The starting design is an antibody Fv set against a bacterial protein annotated as a probable 4-carboxymuconolactone decarboxylase. Every structure here is predicted, and every outcome reflects a computed assessment of the interface, with nothing measured.

Target: MLFTAFFKEAEVDPKEIAKKTGKTAKLYFSTVKEEEKPYNLWRHFDKELAKDMSLYITGQMYAREKIPHQTRQLVTVAALTVLSKPDELKLHTHAALNVGCTKEEIAEVIFQTSIYGGVPAANTALTVLKEVLEERGEE

Starting design: VH: EVQLVESGAEVKKPGSSVKVSCKASGGTFSKDVISWVRQAPGQGLEWMGRIIVSTGSTRYAQKFQGRVTITADESTSTAYMELSSLRSEDTAVYYCARSDELRPESGLDYWGQGTTVTVSS VL: QSALTQPASVSGSLGQSVTISCTGTSSDIGQFLFVSWYQQHPGKAPNLMIYDDERASGVSNRFSGSKSGNTASLTISGLQAEDEADYYCSSFLGNRGFVFGGGTKLTVL

Co-folded model of the target and the binder:
């Protein structure tokens, strides 16, 4: 399948990719509650598929080096804001803060998306940001 | 191998400001996160703030918020820390240190030699 | 007050092992946060020794780090005279930057 072919083409040491996946997941999602992580939801239904998705998304996509983590997560916040996906946006708001984005930078990205996704989507995203900041004690 | 070289020691009066420079070489400055860490005589290390060189994004420790400004100049590969409204308790060695923008959690792997700032009347 | 608590001093004999502890709150050093260890000789800048579960480049395998719960530990085996220094733990807190422990003076007897 596509995921298997992708890893085969990269010719990576499976132990090395698993280690990189674990460290990147720790960097991005260490402050996210376990019950809120999609990995655990997928693992409930299929442990191997959950692992394969994590290796692809976290280990292969998020770990790419063409742009820094800060930029990557601000782009992700913008996309999820426009799509109006608050559960996933909460995860990536944590990730953005964990890699070093400030709340001012995250809010600015959200403000800008309102011209593309509309004010209601931006309102939802700002509510998520406020909730995440309260959970972290970083108001 | 990254090297960080700081500006020379300074003696300042209370109420004035100091600006310390930190010139980087041997690496790619635009991929650095530059932190400033100070150490008062006989005391431990205290993180003051950092700048992400590629974006210009700054963050300051709450204790220094409003008094510290960190900047970077990519054309000279130099970071700066300015501390205003100096007090005698700001007497310390001021270090610049860098971490990797791609793996900021890997710690501060290169340090400047330190700049002694003495604040006295 | 330092965010991370270290013993003020530890000592050990040549060739023995010592362990330096570093303890804080879950938010400052919990099991999912990244801890680093720095060595500082008198008059010198700190040197990174350990970050997370890895040794920095050029660091002897006599140095190892571990973490369990809210406590990180630096273990130095085969103590040598040159190991006599101050040791600092640090935690990476994302947008909050770094926090340091108060430091531990290691004396080699």
């Amino acid at each position: 399948m596509l995921f298997t072919a992708f890893f085969k083409e990269a010719e990576v040491d499976p132990k090395e990719i698993a280690k990189k996946t674990g460290k990147t997941a720790k960097l991005y999602f260490s402050t996210v509650k376990e019950e809120e992580k999609p990995y655990n939801l997928w693992r409930h239904f299929d442990k191997e598929l959950a692992k394969d998705m994590s290796l692809y998304i976290t280990g292969q996509m998020y770990a790419r080096e063409k742009i820094p983590h800060q930029t990557r997560q601000l782009v992700t916040v913008a996309a999820l804001t426009v799509l109006s996906k608050p559960d996933e946006l909460k995860l990536h708001t944590h990730a953005a803060l964990n890699v070093g984005c400030t709340k001012e930078e995250i809010a600015e990205v959200i403000f800008q998306t309102s011209i593309y996704g509309g004010v209601p989507a931006a309102n939802t995203a700002l509510t998520v940001l406020k909730e995440v900041l309260e959970e972290r004690g970083e108001e | 191998e990254v090297q960080l070289v700081e500006s020379g020691a300074e003696v300042k009066k209370p109420g004035s400001s100091v600006k310390v420079s930190c010139k980087a070489s041997g690496g790619t400055f635009s991929k650095d996160v530059i932190s400033w860490v100070r150490q008062a005589p006989g005391q431990g290390l205290e993180w003051m703030g950092r700048i992400i060189v590629s974006t210009g994004s700054t963050r300051y420790a709450q204790k220094f918020q409003g008094r510290v400004t960190i900047t970077a100049d990519e054309s000279t590969s130099t970071a700066y820390m300015e501390l205003s409204s100096l007090r005698s308790e700001d007497t310390a060695v001021y270090y610049c240190a860098r971490s990797d923008e791609l793996r900021p959690e890997s710690g501060l792997d290169y340090w400047g030699q330190g700049t002694t700032v003495t604040v006295s009347s | 007050q330092s965010a991370l608590t270290q013993p003020a001093s530890v000592s050990g004999s040549l060739g023995q092992s010592v362990t330096i502890s570093c303890t804080g709150t879950s938010s400052d050093i919990g099991q999912f946060l990244f801890v680093s260890w720095y060595q500082q000789h008198p008059g010198k800048a700190p040197n990174l020794m350990i970050y997370d579960d890895e040794r920095a480049s050029g660091v002897s395998n006599r140095f190892s780090g571990s973490k369990s719960g809210n406590t990180a530990s630096l273990t130095i085996s085969g103590l040598q005279a040159e190991d006599e220094a101050d040791y600092y733990c640090s935690s990476f807190l994302g947008n909050r930057g770094f926090v340091f422990g108060g430091g531990t003076k290691l004396t080699v007897l």

Numbering runs sequentially along each chain, and binder residues are marked VH or VL. In CDR-L2, VL D52, D53 and E54 form salt bridges with a row of target lysines, K19, K23 and K26. Beside them, VL F32 and F34 of CDR-L1 cover target K26, L27 and S30. CDR-H3 lies against target E65, P68 and H69, CDR-H2 reaches target Q70, G100 and E105, and CDR-L3 meets target L97, G100 and E138. Each mutant is compared with its parent, the best design so far.

## VL F32->E

Can I order VL F32->E without worrying about losing binding? No, predicted binding drops. The parent's phenylalanine rests against target S30, while the mutant cannot be placed reliably on the target. A charged carboxylate is probably a poor substitute for the ring's broad packing surface.

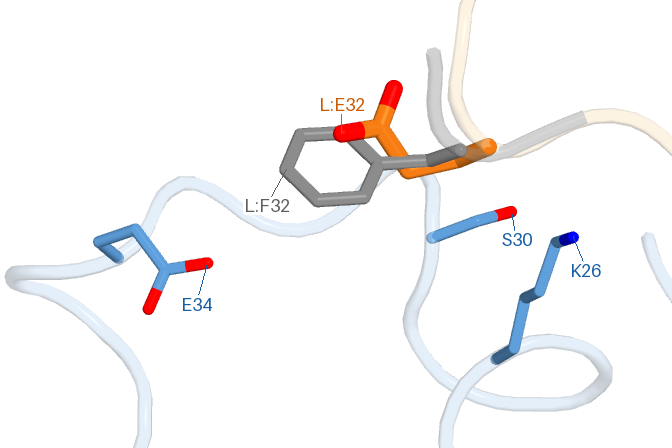
VL F32->E is shown with the old side chain in gray, the new one in orange, and target K26, S30 and E34 in blue. These views use one predicted model apiece and draw its polar contacts as dashes; the text goes by what most predictions agree on, which may be fewer bonds.

## VH I52->S with VL F32->R and L33->I

If VH I52->S, VL F32->R and VL L33->I were made together, would binding suffer? Yes, it is predicted to. In the parent, VH I52 sits against target Q70, VL F32 covers target S30, and VL L33 grazes that serine. The mutant has no dependable pose. Replacing hydrophobic side chains with polar ones may cost packing, but no single mutation can be blamed.

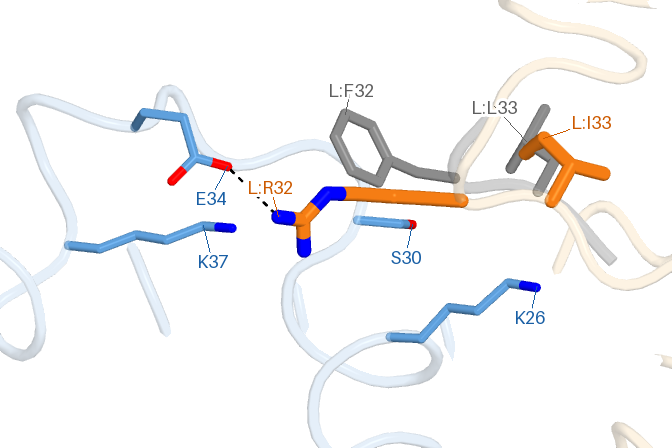
VL F32->R and L33->I appear with target K26, S30, E34 and K37.

## VL N95->D

Could you tell me whether VL N95->D tends to improve or spoil binding? In the prediction, it spoils it on this parent. The asparagine lies against target L97 and G100, shares a backbone hydrogen bond with that leucine, and also hydrogen-bonds to target E138. The mutant's placement is uncertain. Aspartate keeps the shape but trades a hydrogen-bond donor for a negative charge, which may be awkward beside a glutamate unless something offsets it.

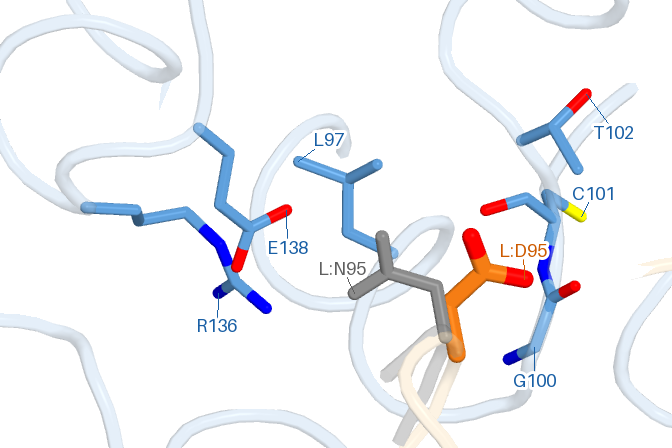
VL N95->D is laid onto the parent's pose, among target L97, G100, R136 and E138.

## VH L102->N with VL F34->I and D52->Y

Does combining VH L102->N, VL F34->I and VL D52->Y raise, lower or preserve binding? It lowers computed binding. The parent's VH L102 leans on target E65 and hydrogen-bonds through its backbone to target H69. VL F34 covers target K26 and L27, and VL D52 pairs with target K23 and K26. Lost packing and lost charge pairing are both plausible causes, though the mutant gives no trustworthy structure to inspect.

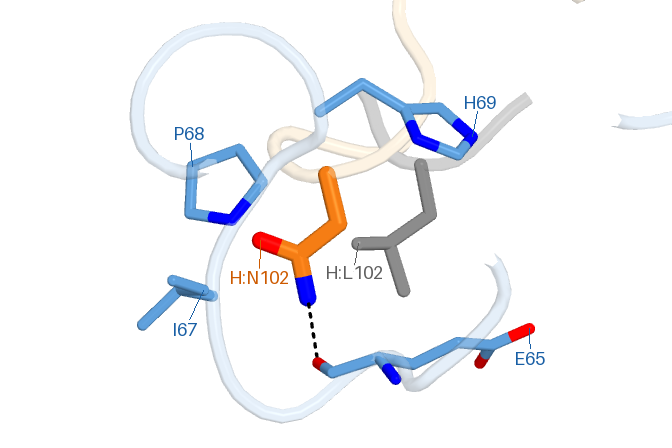
VH L102->N is drawn with target E65, I67, P68 and H69.

## VH S54->G

Any binding penalty from VH S54->G? Yes, a predicted one. This CDR-H2 serine only brushes target P68, and the mutant's pose is unresolved, so the contacts do not explain the result. Glycine may make the loop too flexible.

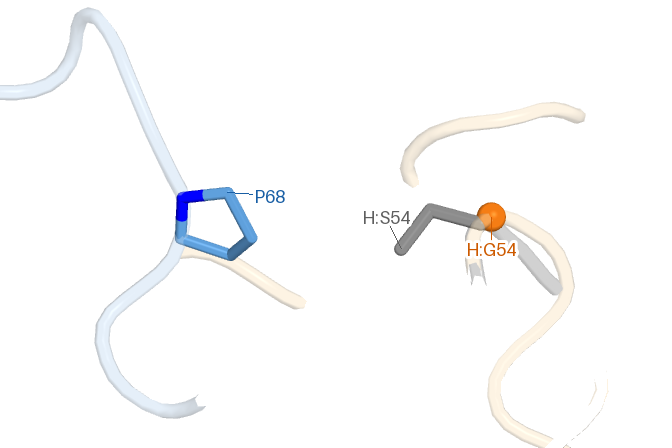
VH S54->G is shown near target P68.

## VH R103->N

Can I order VH R103->N and expect to keep binding? No, modelled binding falls. The CDR-H3 arginine makes only glancing contact with target K23, and no convincing complex emerges with asparagine. So faint a contact leaves the loss unexplained, and the starting design remains the parent.

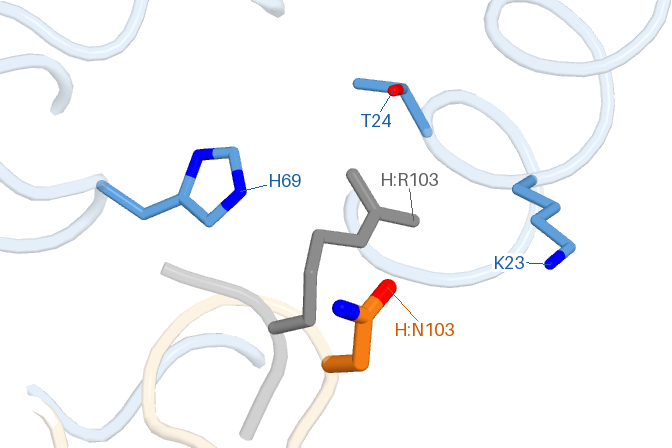
VH R103->N appears alongside target K23, T24 and H69.

## VL L33->P

If VL L33->P were made, would binding suffer? No, predicted binding improves by a large margin. Leucine hardly reaches target S30, whereas proline nestles against both target K26 and S30, although neighboring VL F32 gives up its packing on that serine. Proline's ring restricts the backbone, so it may hold CDR-L1 in a shape that fits the end of the target helix. This mutant becomes the parent.

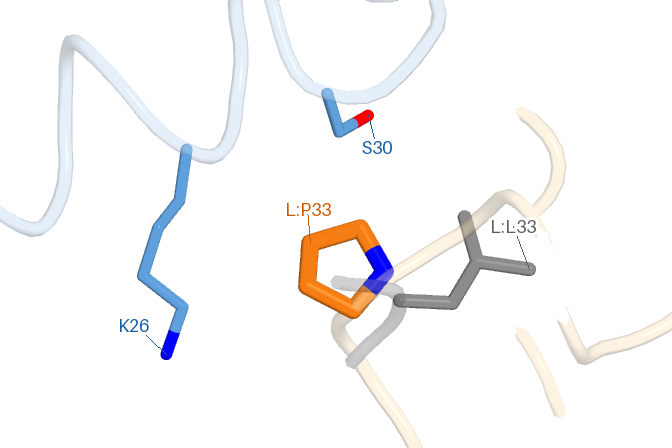
VL L33->P is shown with target K26 and S30.

## VH S57->R with VL P33->Y and N95->M

Would you expect VH S57->R, VL P33->Y and VL N95->M together to improve or spoil binding? They are predicted to spoil it badly. In the parent, VH S57 hydrogen-bonds to target E105, VL P33 fits against target K26 and S30, and VL N95 hydrogen-bonds to target L97 and E138. Each replacement is bulkier, so crowding is possible, but the mutant cannot be positioned with confidence and the effects cannot be separated.

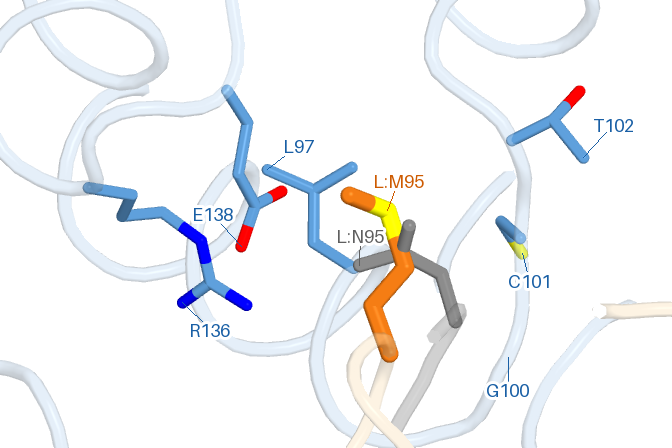
VL N95->M is drawn among target L97, G100, R136 and E138.

## VL R96->N

Does VL R96->N raise, lower or preserve binding? It lowers predicted binding. The CDR-L3 arginine lies along target E138, which the shorter asparagine scarcely reaches. A long, positive side chain probably suits this acidic spot better than a short, neutral one.

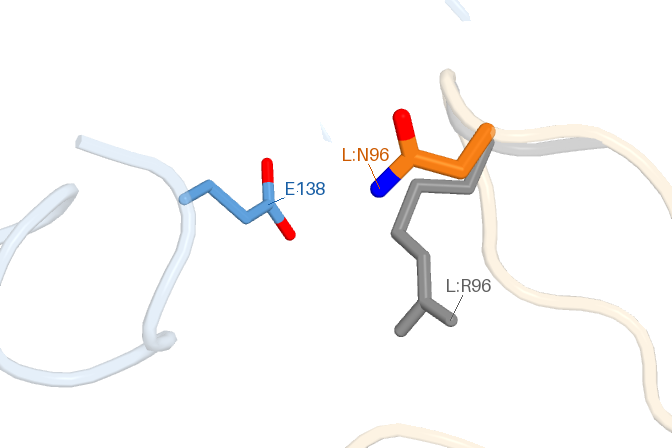
VL R96->N appears beside target E138.

## VL P33->S

Any binding penalty from VL P33->S? Yes, the prediction shows one. Proline's packing gives way to a backbone hydrogen bond with target K26 and a hydrogen bond with target S30. Elsewhere, VH L102 gains packing on target P68 and VL R96 forms a salt bridge with target E138. However, VL F32 loses its contact with target T31, and VL K67 comes close to the like-charged target K26. The new bonds apparently do not make up for proline's fit and rigidity.

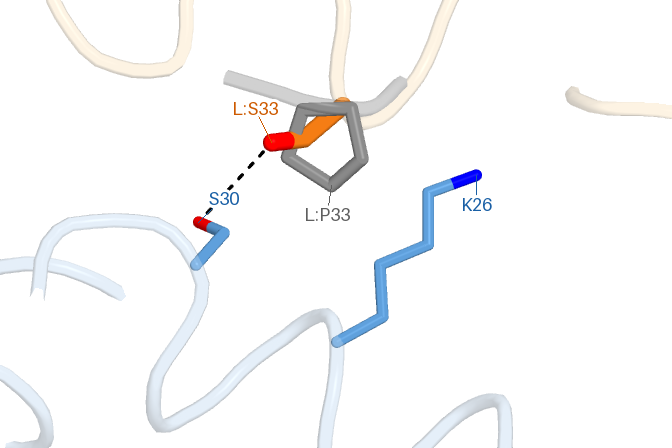
VL P33->S is shown with target K26 and S30.

## VH P104->I

Can I order VH P104->I without risking binding? Yes, binding is expected to improve. Proline rests on target L27, while isoleucine only skims target Q70 and V99. Its neighbors change too: VH R103 gains a salt bridge with target E65, and VH L102 gains packing on target P68 while losing its backbone hydrogen bond to target H69. Removing this proline may let CDR-H3 settle into a better arrangement. The mutation is carried forward.

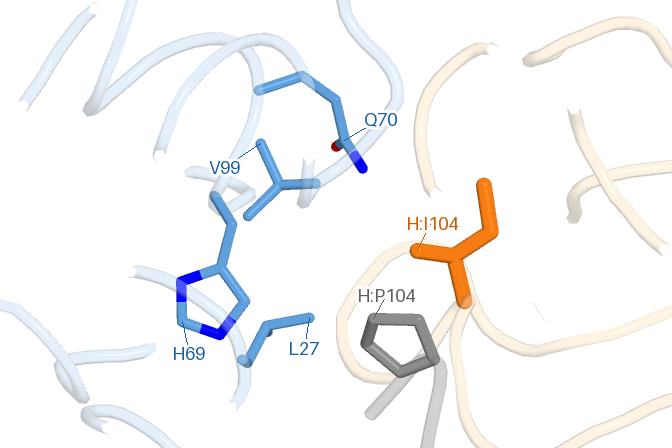
VH P104->I is drawn with target L27, H69, Q70 and V99.

## VH T58->Q and L108->F with VL N95->D

If VH T58->Q, VH L108->F and VL N95->D were made together, would binding suffer? No, computed binding improves, and all three pass into the new parent. VH position 58 grazes target T102 before and after, and VH position 108 has no consistent target contact in either form. VL D95 keeps the backbone bond and packing with target L97 and gains a salt bridge with target R136. It loses the packing on target G100, and its charge sits near target E138 in place of the former hydrogen bond.

The salt bridge is a tempting explanation, but VL N95->D alone lowers the starting design's predicted binding. The gain could come from its companions, or from aspartate behaving differently in this parent.

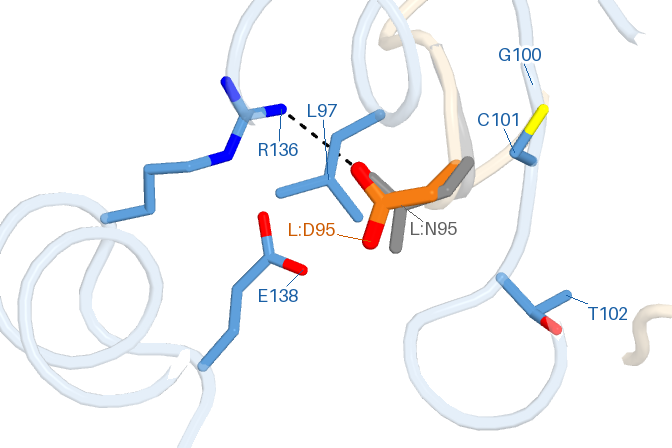
VL N95->D appears among target L97, G100, R136 and E138.

## VH E101->A

Could you tell me whether VH E101->A improves or spoils binding? It is predicted to spoil it. Glutamate lies against target P68, while alanine makes only faint contact with target Q70. The salt bridges from VL D52 and D53 to target K23 also disappear, as does a backbone hydrogen bond from VL Q31 to target S30. This suggests that the longer side chain helps seat the whole Fv.

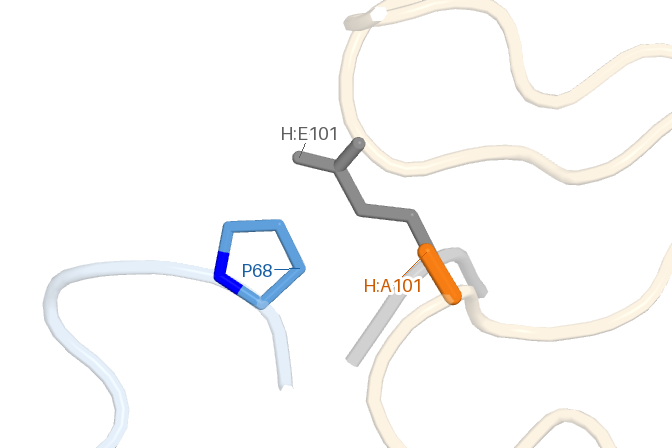
VH E101->A is shown beside target P68.

## VL D95->Y

Does VL D95->Y raise, lower or preserve binding? It lowers modelled binding. Tyrosine keeps the contacts with target L97, spreads across target G100, C101, T102 and E138, and hydrogen-bonds to that glutamate's backbone, but the salt bridge with target R136 is gone. The wider contact may not repay the lost charge pair or the cost of fitting a large ring.

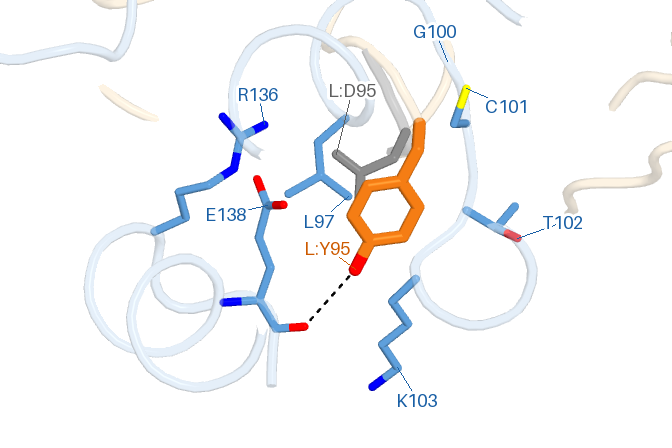
VL D95->Y is drawn with target L97, G100, C101, T102, R136 and E138.

## What the target wants

The best design overall carries VH T58->Q, P104->I and L108->F with VL L33->P and N95->D. It is predicted to bind far better than the start, and its interface is modelled with confidence.

Final design: VH: EVQLVESGAEVKKPGSSVKVSCKASGGTFSKDVISWVRQAPGQGLEWMGRIIVSTGSQRYAQKFQGRVTITADESTSTAYMELSSLRSEDTAVYYCARSDELRIESGFDYWGQGTTVTVSS VL: QSALTQPASVSGSLGQSVTISCTGTSSDIGQFPFVSWYQQHPGKAPNLMIYDDERASGVSNRFSGSKSGNTASLTISGLQAEDEADYYCSSFLGDRGFVFGGGTKLTVL

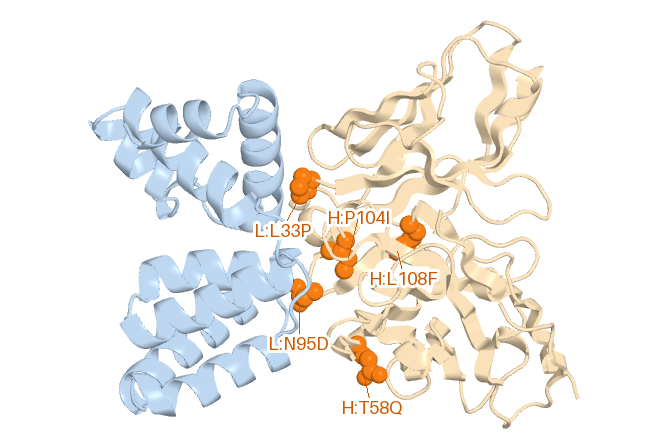
The whole final complex shows the target in pale blue, the binder in pale orange, and the side chains that differ from the start as orange spheres.

Along the target's lysine-rich helix, the favored design presents acids at VL 52 to 54 and aromatic rings at VL 32 and 34, though of these only VL 32 is tested alone. The clearest predicted preference is for proline at VL 33, against target K26 and S30, over leucine or serine.

Around target E65 and P68, the predictions favor keeping VH E101, L102 and R103, with isoleucine over proline at VH 104. In CDR-H2, VH R50 and S57 supply hydrogen bonds and VH I52 supplies packing. Near target L97, R136 and E138, the predictions favor arginine at VL 96 and a compact polar residue at VL 95, either asparagine or aspartate depending on the rest of the design. They argue against charge at VL 32, bulk at VL 95, glycine at VH 54, and shorter, neutral side chains at VH 101, VH 103 and VL 96.